Substitutions in a minibinder against an Onchocercidae leucine-rich repeat protein

The target was a Leucine Rich Repeat family protein from Onchocercidae: MNNIARNAFSQISNRHGLRIQLINNSFTRIRQGLFRQLNHLREFTLQGQNLKIEVNAFASFTQIDFFNLLGVISFGLRSFENVSRIHRLEISHSQFSIPAGVFTALSHVREIHIISNKIDTINTEAFTGLYTIGSLIMSDNKIGNISGYAFATIVNIGEIIIERNIIRNLETEALISEAWQTRFQDNILYCSCAINWLKHINY

The starting binder was: DDDYTLVLDLVKEDGGDPILNVWLYDADDDDDDDDYRHYEIPVSDDIDLRFEELPDGTLRVSSDDFSLYINFDADAIDIDV

The two are predicted to dock like this:
Amino acid sequence: MNNIARNAFSQISNRHGLRIQLINNSFTRIRQGLFRQLNHLREFTLQGQNLKIEVNAFASFTQIDFFNLLGVISFGLRSFENVSRIHRLEISHSQFSIPAGVFTALSHVREIHIISNKIDTINTEAFTGLYTIGSLIMSDNKIGNISGYAFATIVNIGEIIIERNIIRNLETEALISEAWQTRFQDNILYCSCAINWLKHINY
Amino acid sequence: DDDYTLVLDLVKEDGGDPILNVWLYDADDDDDDDDYRHYEIPVSDDIDLRFEELPDGTLRVSSDDFSLYINFDADAIDIDV
């Protein structure tokens, strides 16, 4: 283990209680380079109204207990590149889509929570490059579509929990994954009702 | 031992220059008296905040318009405009 690992943790543990909150901000673009050398935080919270998270915006954040994003409308590719050692990453009260590549090289996260969002599409292989995750939890979202193989490429994941969501469409094989446990419970599927209704129309 | 919370709130009212509100307070302090610090820093419209931990553990928050230095061990805040 190189020189920054355990002694740096001991020194930084004397700052375990630091919380940084950027709230009610007028920022609309979060670009690479705004946040440098931030680590060992109790909390980092970014709350805006129409945040556009750009390419590599949070690159190299590490050792953060609670990482919270609220009010996001888009994520750039590799927004979380080399982000690691996070207890809980939470994305909430946001509206976005998840194309492949957003979470590339995000790792060693105990819990990822995607809660209370409007998600237009979770694309095929949306979580490509994400690895070593305790739990991926998606709850209380309104989701337009979950594409086939959306969760298939997560390496070393404990569990996926998808619960209490309203899902307009769920494609074939959307829930295939390498997780030890996958729970899909208490969700509402709207578009299957429309398809069933159309089956009763005589041609 | 104490938890600290740094709150940054960038406020721009119509027709005015933006103000960066800085709040720093000890989250574990039960004292009802003023246990926080509040600063208002005028900034330009195109603010680009940077966060950096210096080798001595000081947190530097800066832009082209200012540098804010927070030394948690000394309980000291310094603002260079």
């Amino acid at each position: 283990m190189n020189n920054i690992a355990r002694n740096a943790f001991s020194q930084i543990s004397n700052r375990h209680g630091l919380r940084i909150q950027l709230i009610n901000n007028s920022f609309t673009r979060i670009r690479q380079g705004l946040f440098r050398q931030l680590n060992h935080l109790r909390e980092f919270t970014l709350q805006g109204q129409n945040l556009k998270i750009e390419v590599n915006a949070f690159a190299s954040f590490t050792q953060i207990d609670f990482f919270n994003l609220l009010g996001v409308i888009s994520f750039g590719l590799r927004s979380f590149e080399n982000v690691s050692r996070i207890h809980r990453l939470e994305i909430s009260h946001s509206q976005f889509s998840i194309p492949a590549g957003v979470f590339t090289a995000l790792s060693h996260v105990r819990e990822i929570h995607i809660i209370s969002n409007k998600i237009d599409t979770i694309n095929t292989e949306a979580f490509t490059g994400l690895y070593t995750i305790g739990s991926l939890i998606m709850s209380d979202n309104k989701i337009g579509n979950i594409s086939g193989y959306a969760f298939a490429t997560i390496v070393n994941i404990g569990e996926i929990i998808i619960e209490r969501n309203i899902i307009r469409n769920l494609e074939t094989e959307a829930l295939i994954s390498e997780a030890w446990q996958t729970r899909f419970q208490d969700n509402i599927l709207y578009c299957s009702c429309a398809i069933n209704w159309l089956k009763h129309i005589n041609y | 031992d104490d938890d600290y919370t740094l709150v940054l709130d960038l406020v721009k009212e119509d027709g005015g220059d933006p103000i960066l509100n800085v709040w720093l307070y000890d989250a574990d302090d039960d004292d009802d008296d003023d246990d926080y610090r509040h600063y208002e820093i005028p900034v330009s419209d195109d603010i680009d905040l940077r966060f950096e931990e210096l080798p001595d553990g000081t947190l530097r928050v800066s832009s082209d318009d200012f540098s804010l230095y927070i030394n948690f061990d000394a309980d000291a805040i310094d603002i260079d405009v």

All structures and outcomes here were computed predictions, not laboratory measurements.

The first mutant was V7→Y + F51→Q. Binder V7 had rested on target Q21 and I23, and F51 on a hydrophobic patch formed by target I20, L22, F35 and L38. Predicted affinity fell sharply, and no reliable complex emerged. Polar glutamine probably suited that patch poorly, though the bulky tyrosine may have contributed.

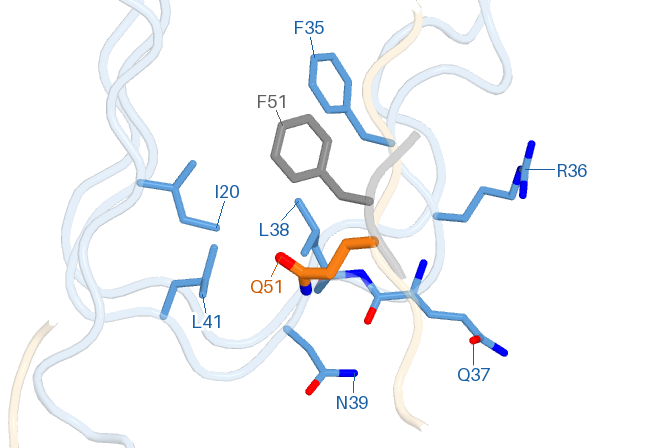
F51→Q overlaid on the earlier pose, with the old side chain gray, the new one orange and target residues including I20, F35 and L38 blue. The close-ups each come from a single predicted structure, whose polar contacts are dashed; some don't hold up in repeat predictions, and the text doesn't count them.

L8→E + F51→Y changed the same phenylalanine along with binder L8, which touched target L22 and formed backbone hydrogen bonds with Q21 and I23. The predicted loss was large, again without a dependable pose. Burying a charge and a hydroxyl among nonpolar side chains was plausibly costly.

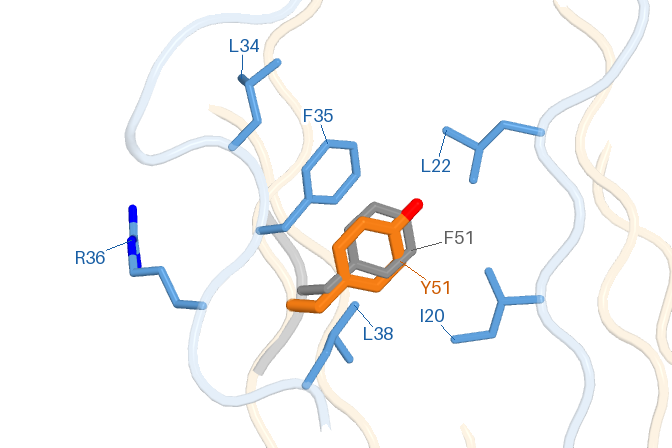
F51→Y overlaid on the earlier pose, near target I20, L22 and F35.

D9→E + F51→L replaced that phenylalanine and binder D9, which only grazed target I23, N24 and N25. Predicted affinity rose, making this the running best. In a shifted pose, L51 kept the patch contacts and backbone bonds to target L34 and R36, E9 lay against target I23, and binder E52 reached target R36. Leucine may have fitted more easily, or glutamate's extra length may have helped.

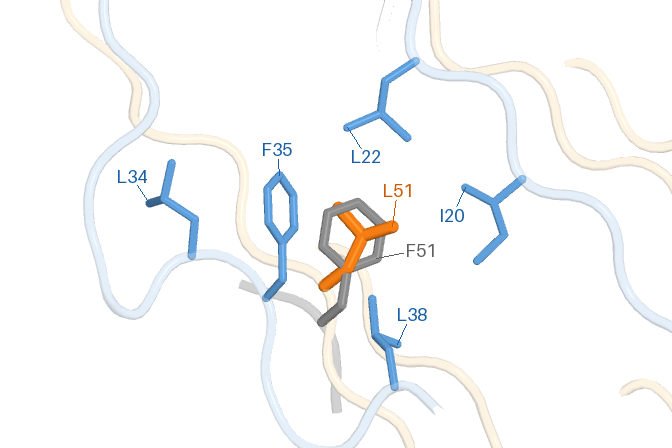
F51→L among target I20, L22, F35 and L38.

Next came L6→I + I47→S + L49→I. Binder L6 had paired its backbone with target R19 and Q21, while loop residues I47 and L49 touched target F27. Predicted affinity barely moved, so the running best stayed. I6 kept the pairing and added target L18, I49 held F27, and S47 lost steady contact. Gains and losses may have cancelled.

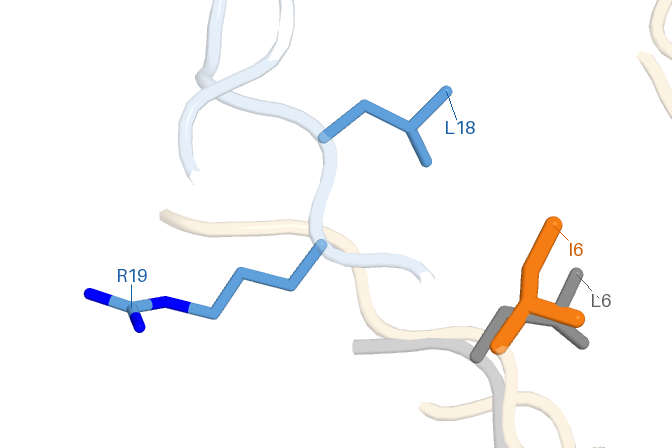
L6→I beside target L18 and R19.

V7→A + E9→Y altered two residues on the binder's first strand that leaned on target Q21 and I23, respectively. A large predicted loss followed. Y9 still met I23, but A7 hardly reached Q21, and binder L10 lost its backbone bond to I23 and its contact with target F27. That end of the strand had apparently loosened.

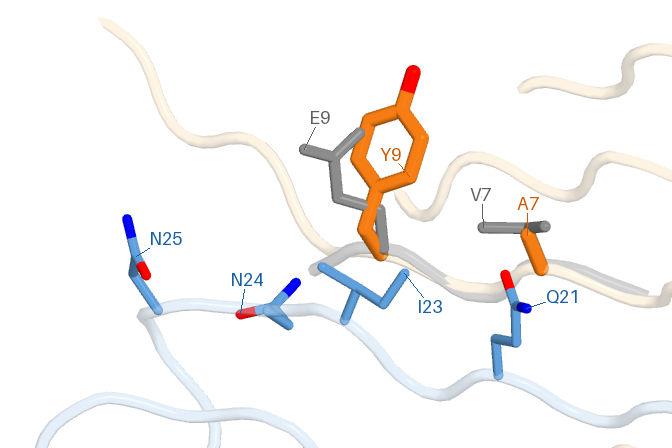
V7→A + E9→Y beside target Q21, I23, N24 and N25.

In L6→V + E9→F + L49→F, the old residues had paired with the target's strand, touched its I23 and touched its F27, respectively. Predicted affinity decreased steeply. No trustworthy pose remained to show why, although crowding by the new aromatic rings was one possibility.

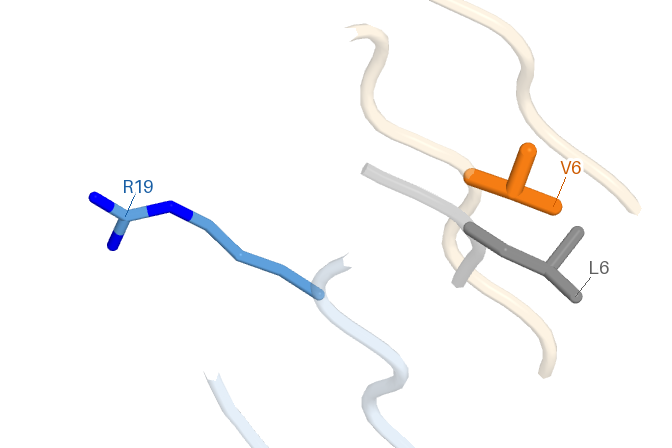
L6→V overlaid on the earlier pose, near target R19.

L49→I + L51→F changed the binder leucines on target F27 and the hydrophobic patch. The result was a predicted loss. Both side chains kept their partners, but the pose moved and F51 lacked the backbone bond to target R36. Since I49 had appeared in a neutral mutant, the larger ring was the likelier cause.

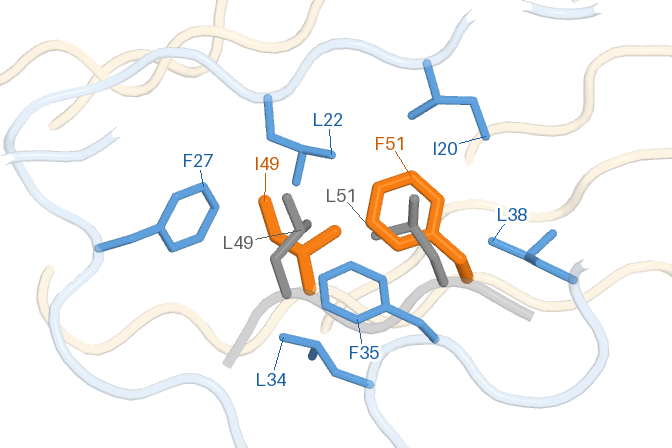
L49→I + L51→F near target L22, F27, F35 and L38.

D48→Q + L51→H replaced the patch leucine and a binder loop aspartate that formed a salt bridge with target R31 and touched L34. Predicted affinity fell a long way. Q48 lost the bridge, while H51 kept only L38 of the patch and bonded to the backbone of target N39. Both the missing charge and the reduced hydrophobic packing probably mattered.

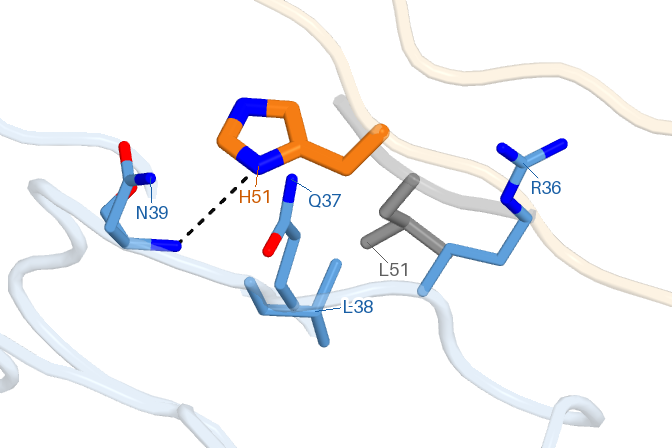
L51→H near target L38 and N39, with the old binder overlaid on the new pose.

L10→T + D28→A + E53→M followed. Binder L10 had made backbone bonds to target I23 and N25 and touched F27, E53 had paired with target R36, and D28 had no steady partner. This brought a predicted gain and became the running best. T10 kept the I23 bond and hydrogen-bonded to target N24 and the N25 backbone, M53 added packing against target Q37, and A28 stayed out of contact. Threonine's hydroxyl plausibly suited this polar target loop, though no substitution was tested alone.

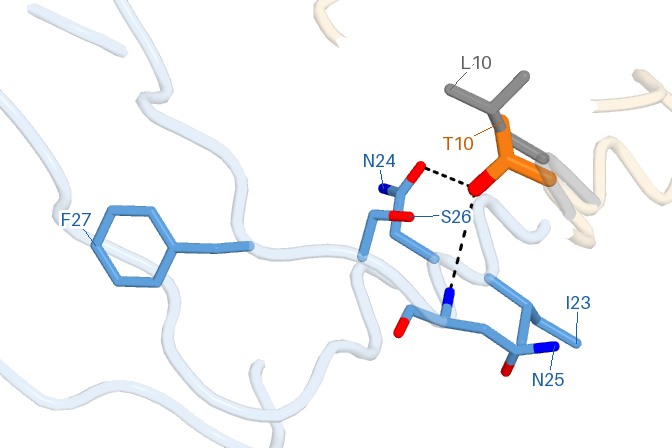
L10→T beside target I23, N24, N25 and F27.

In Y4→D + L6→N + V11→H, binder Y4 had touched target H16 and paired with G17 and R19, L6 had continued the pairing, and V11 had no stable contact. The predicted loss was severe. D4 and H11 only brushed the target, and N6 took over the bonds to G17 and R19. The strand had slipped out of register, perhaps because aspartate and asparagine are poor strand formers.

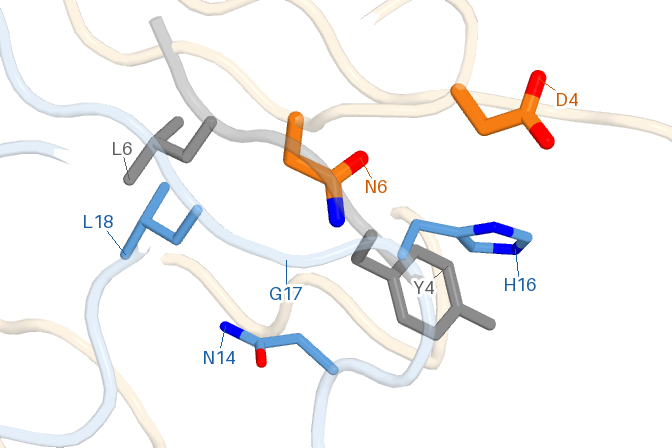
Y4→D + L6→N near target H16, G17 and L18, with the old binder overlaid on the new pose.

L8→I + M53→P + D73→H changed the residue on target L22, the one on target R36 and Q37, and a loop residue without steady contact. Predicted affinity held level, and the mutant was not kept. I8 behaved like leucine, and H73 remained unengaged. P53, lacking an amide hydrogen, lost the backbone bond but nestled against target F9, R36 and L38, which may have compensated.

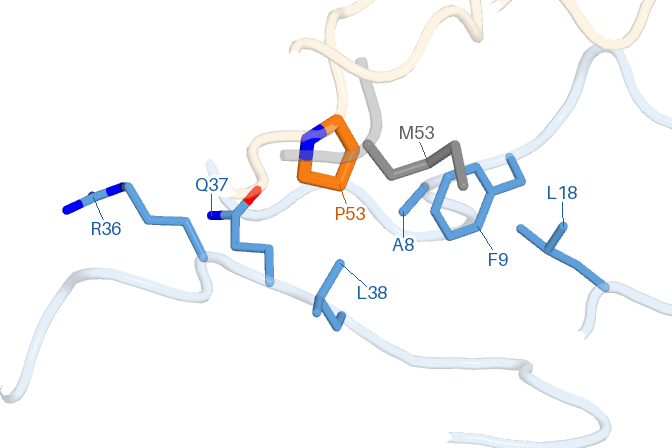
M53→P near target F9, R36 and L38.

L6→I + E9→L + L51→F revisited the binder residues on the target's strand backbone, I23 and hydrophobic patch. Predicted affinity dropped heavily, leaving no credible pose. I6 had been tolerated earlier, so suspicion fell on L9, F51 or their combination.

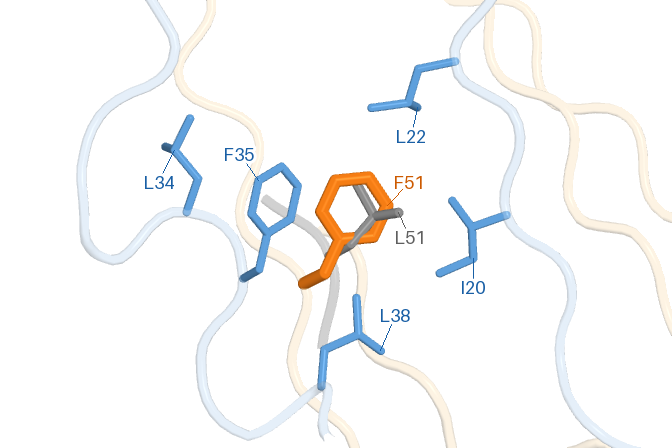
L51→F with target I20, L22, F35 and L38.

V7→I + D48→E enlarged the side chains facing target Q21 and target R31 and L34. Predicted affinity was essentially unchanged, and the running best stood. I7 still met Q21, and E48 kept the salt bridge while also lying along R31. Both sites seemed to accept an extra carbon when the chemistry was preserved.

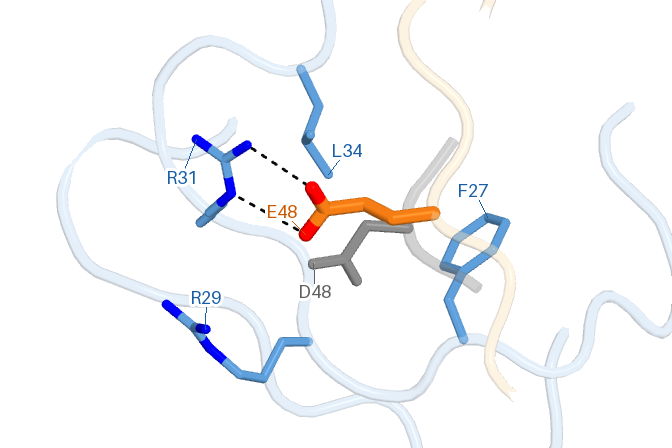
D48→E beside target R31 and L34.

In D2→K + E9→I + D73→E, binder D2 had touched and hydrogen-bonded to target H16, E9 had rested on target I23, and D73 had no lasting partner. Predicted affinity decreased. K2 kept the bond but lost the packing, I9 still met I23, and E73 merely grazed target I12. These small differences did not clearly explain the result.

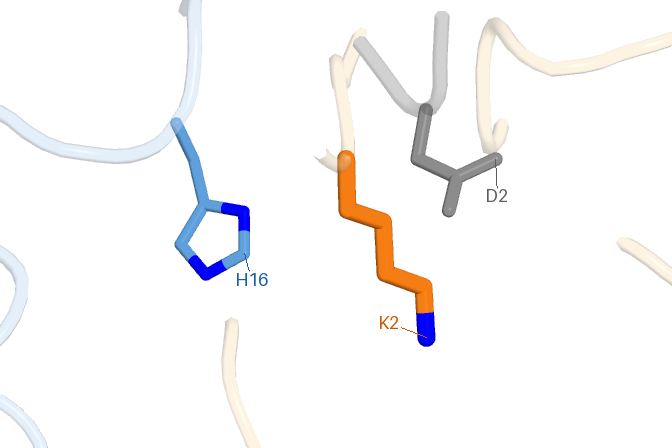
D2→K beside target H16.

L8→T + T10→Y + L51→Q replaced the binder residues on target L22, the N24–N25 loop and the hydrophobic patch. There was a large predicted loss, with no reliable placement of the binder. Making two hydrophobic contacts more polar probably hurt, and tyrosine may have been too bulky for the loop.

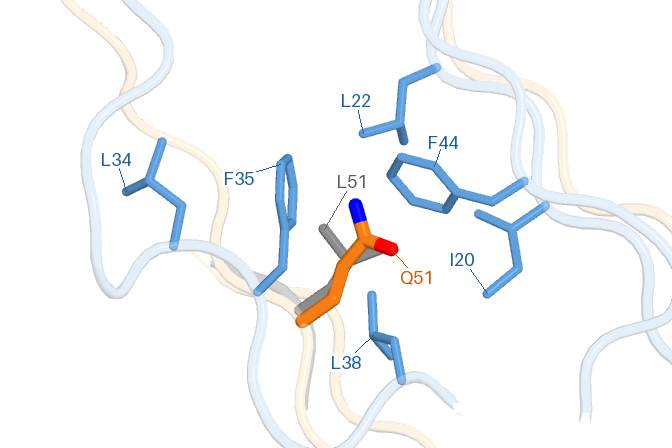
L51→Q overlaid on the earlier pose, near target I20, L22, F35 and L38.

The best design overall carried D9→E + L10→T + D28→A + F51→L + E53→M, a large predicted gain over the start with a confidently modelled interface: DDDYTLVLETVKEDGGDPILNVWLYDAADDDDDDDYRHYEIPVSDDIDLRLEMLPDGTLRVSSDDFSLYINFDADAIDIDV

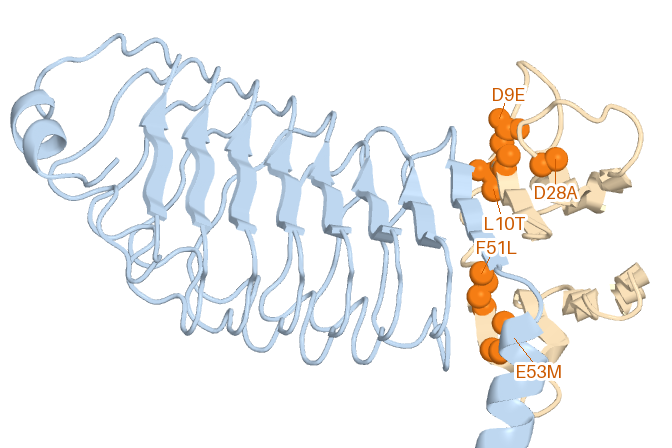
The final complex, with the target pale blue, the binder pale orange and the substituted side chains as orange spheres.

The predictions favored a binder strand whose positions 4, 6, 8 and 10 paired with the target backbone from G17 to I23. That strand did best with tyrosine at 4, leucine or isoleucine at 6 and 8, valine or isoleucine at 7, glutamate at 9 and threonine at 10. They also favored leucine at binder 51 on the target's I20, L22, F35 and L38 patch, an acidic residue at 48 facing target R31, and nonpolar packing from 53. The things to avoid, all judged from combined substitutions, were polar or aromatic residues at 51, polar ones at 6 and 8, aspartate at 4, bulky hydrophobic ones at 9, and loss of the charge at 48.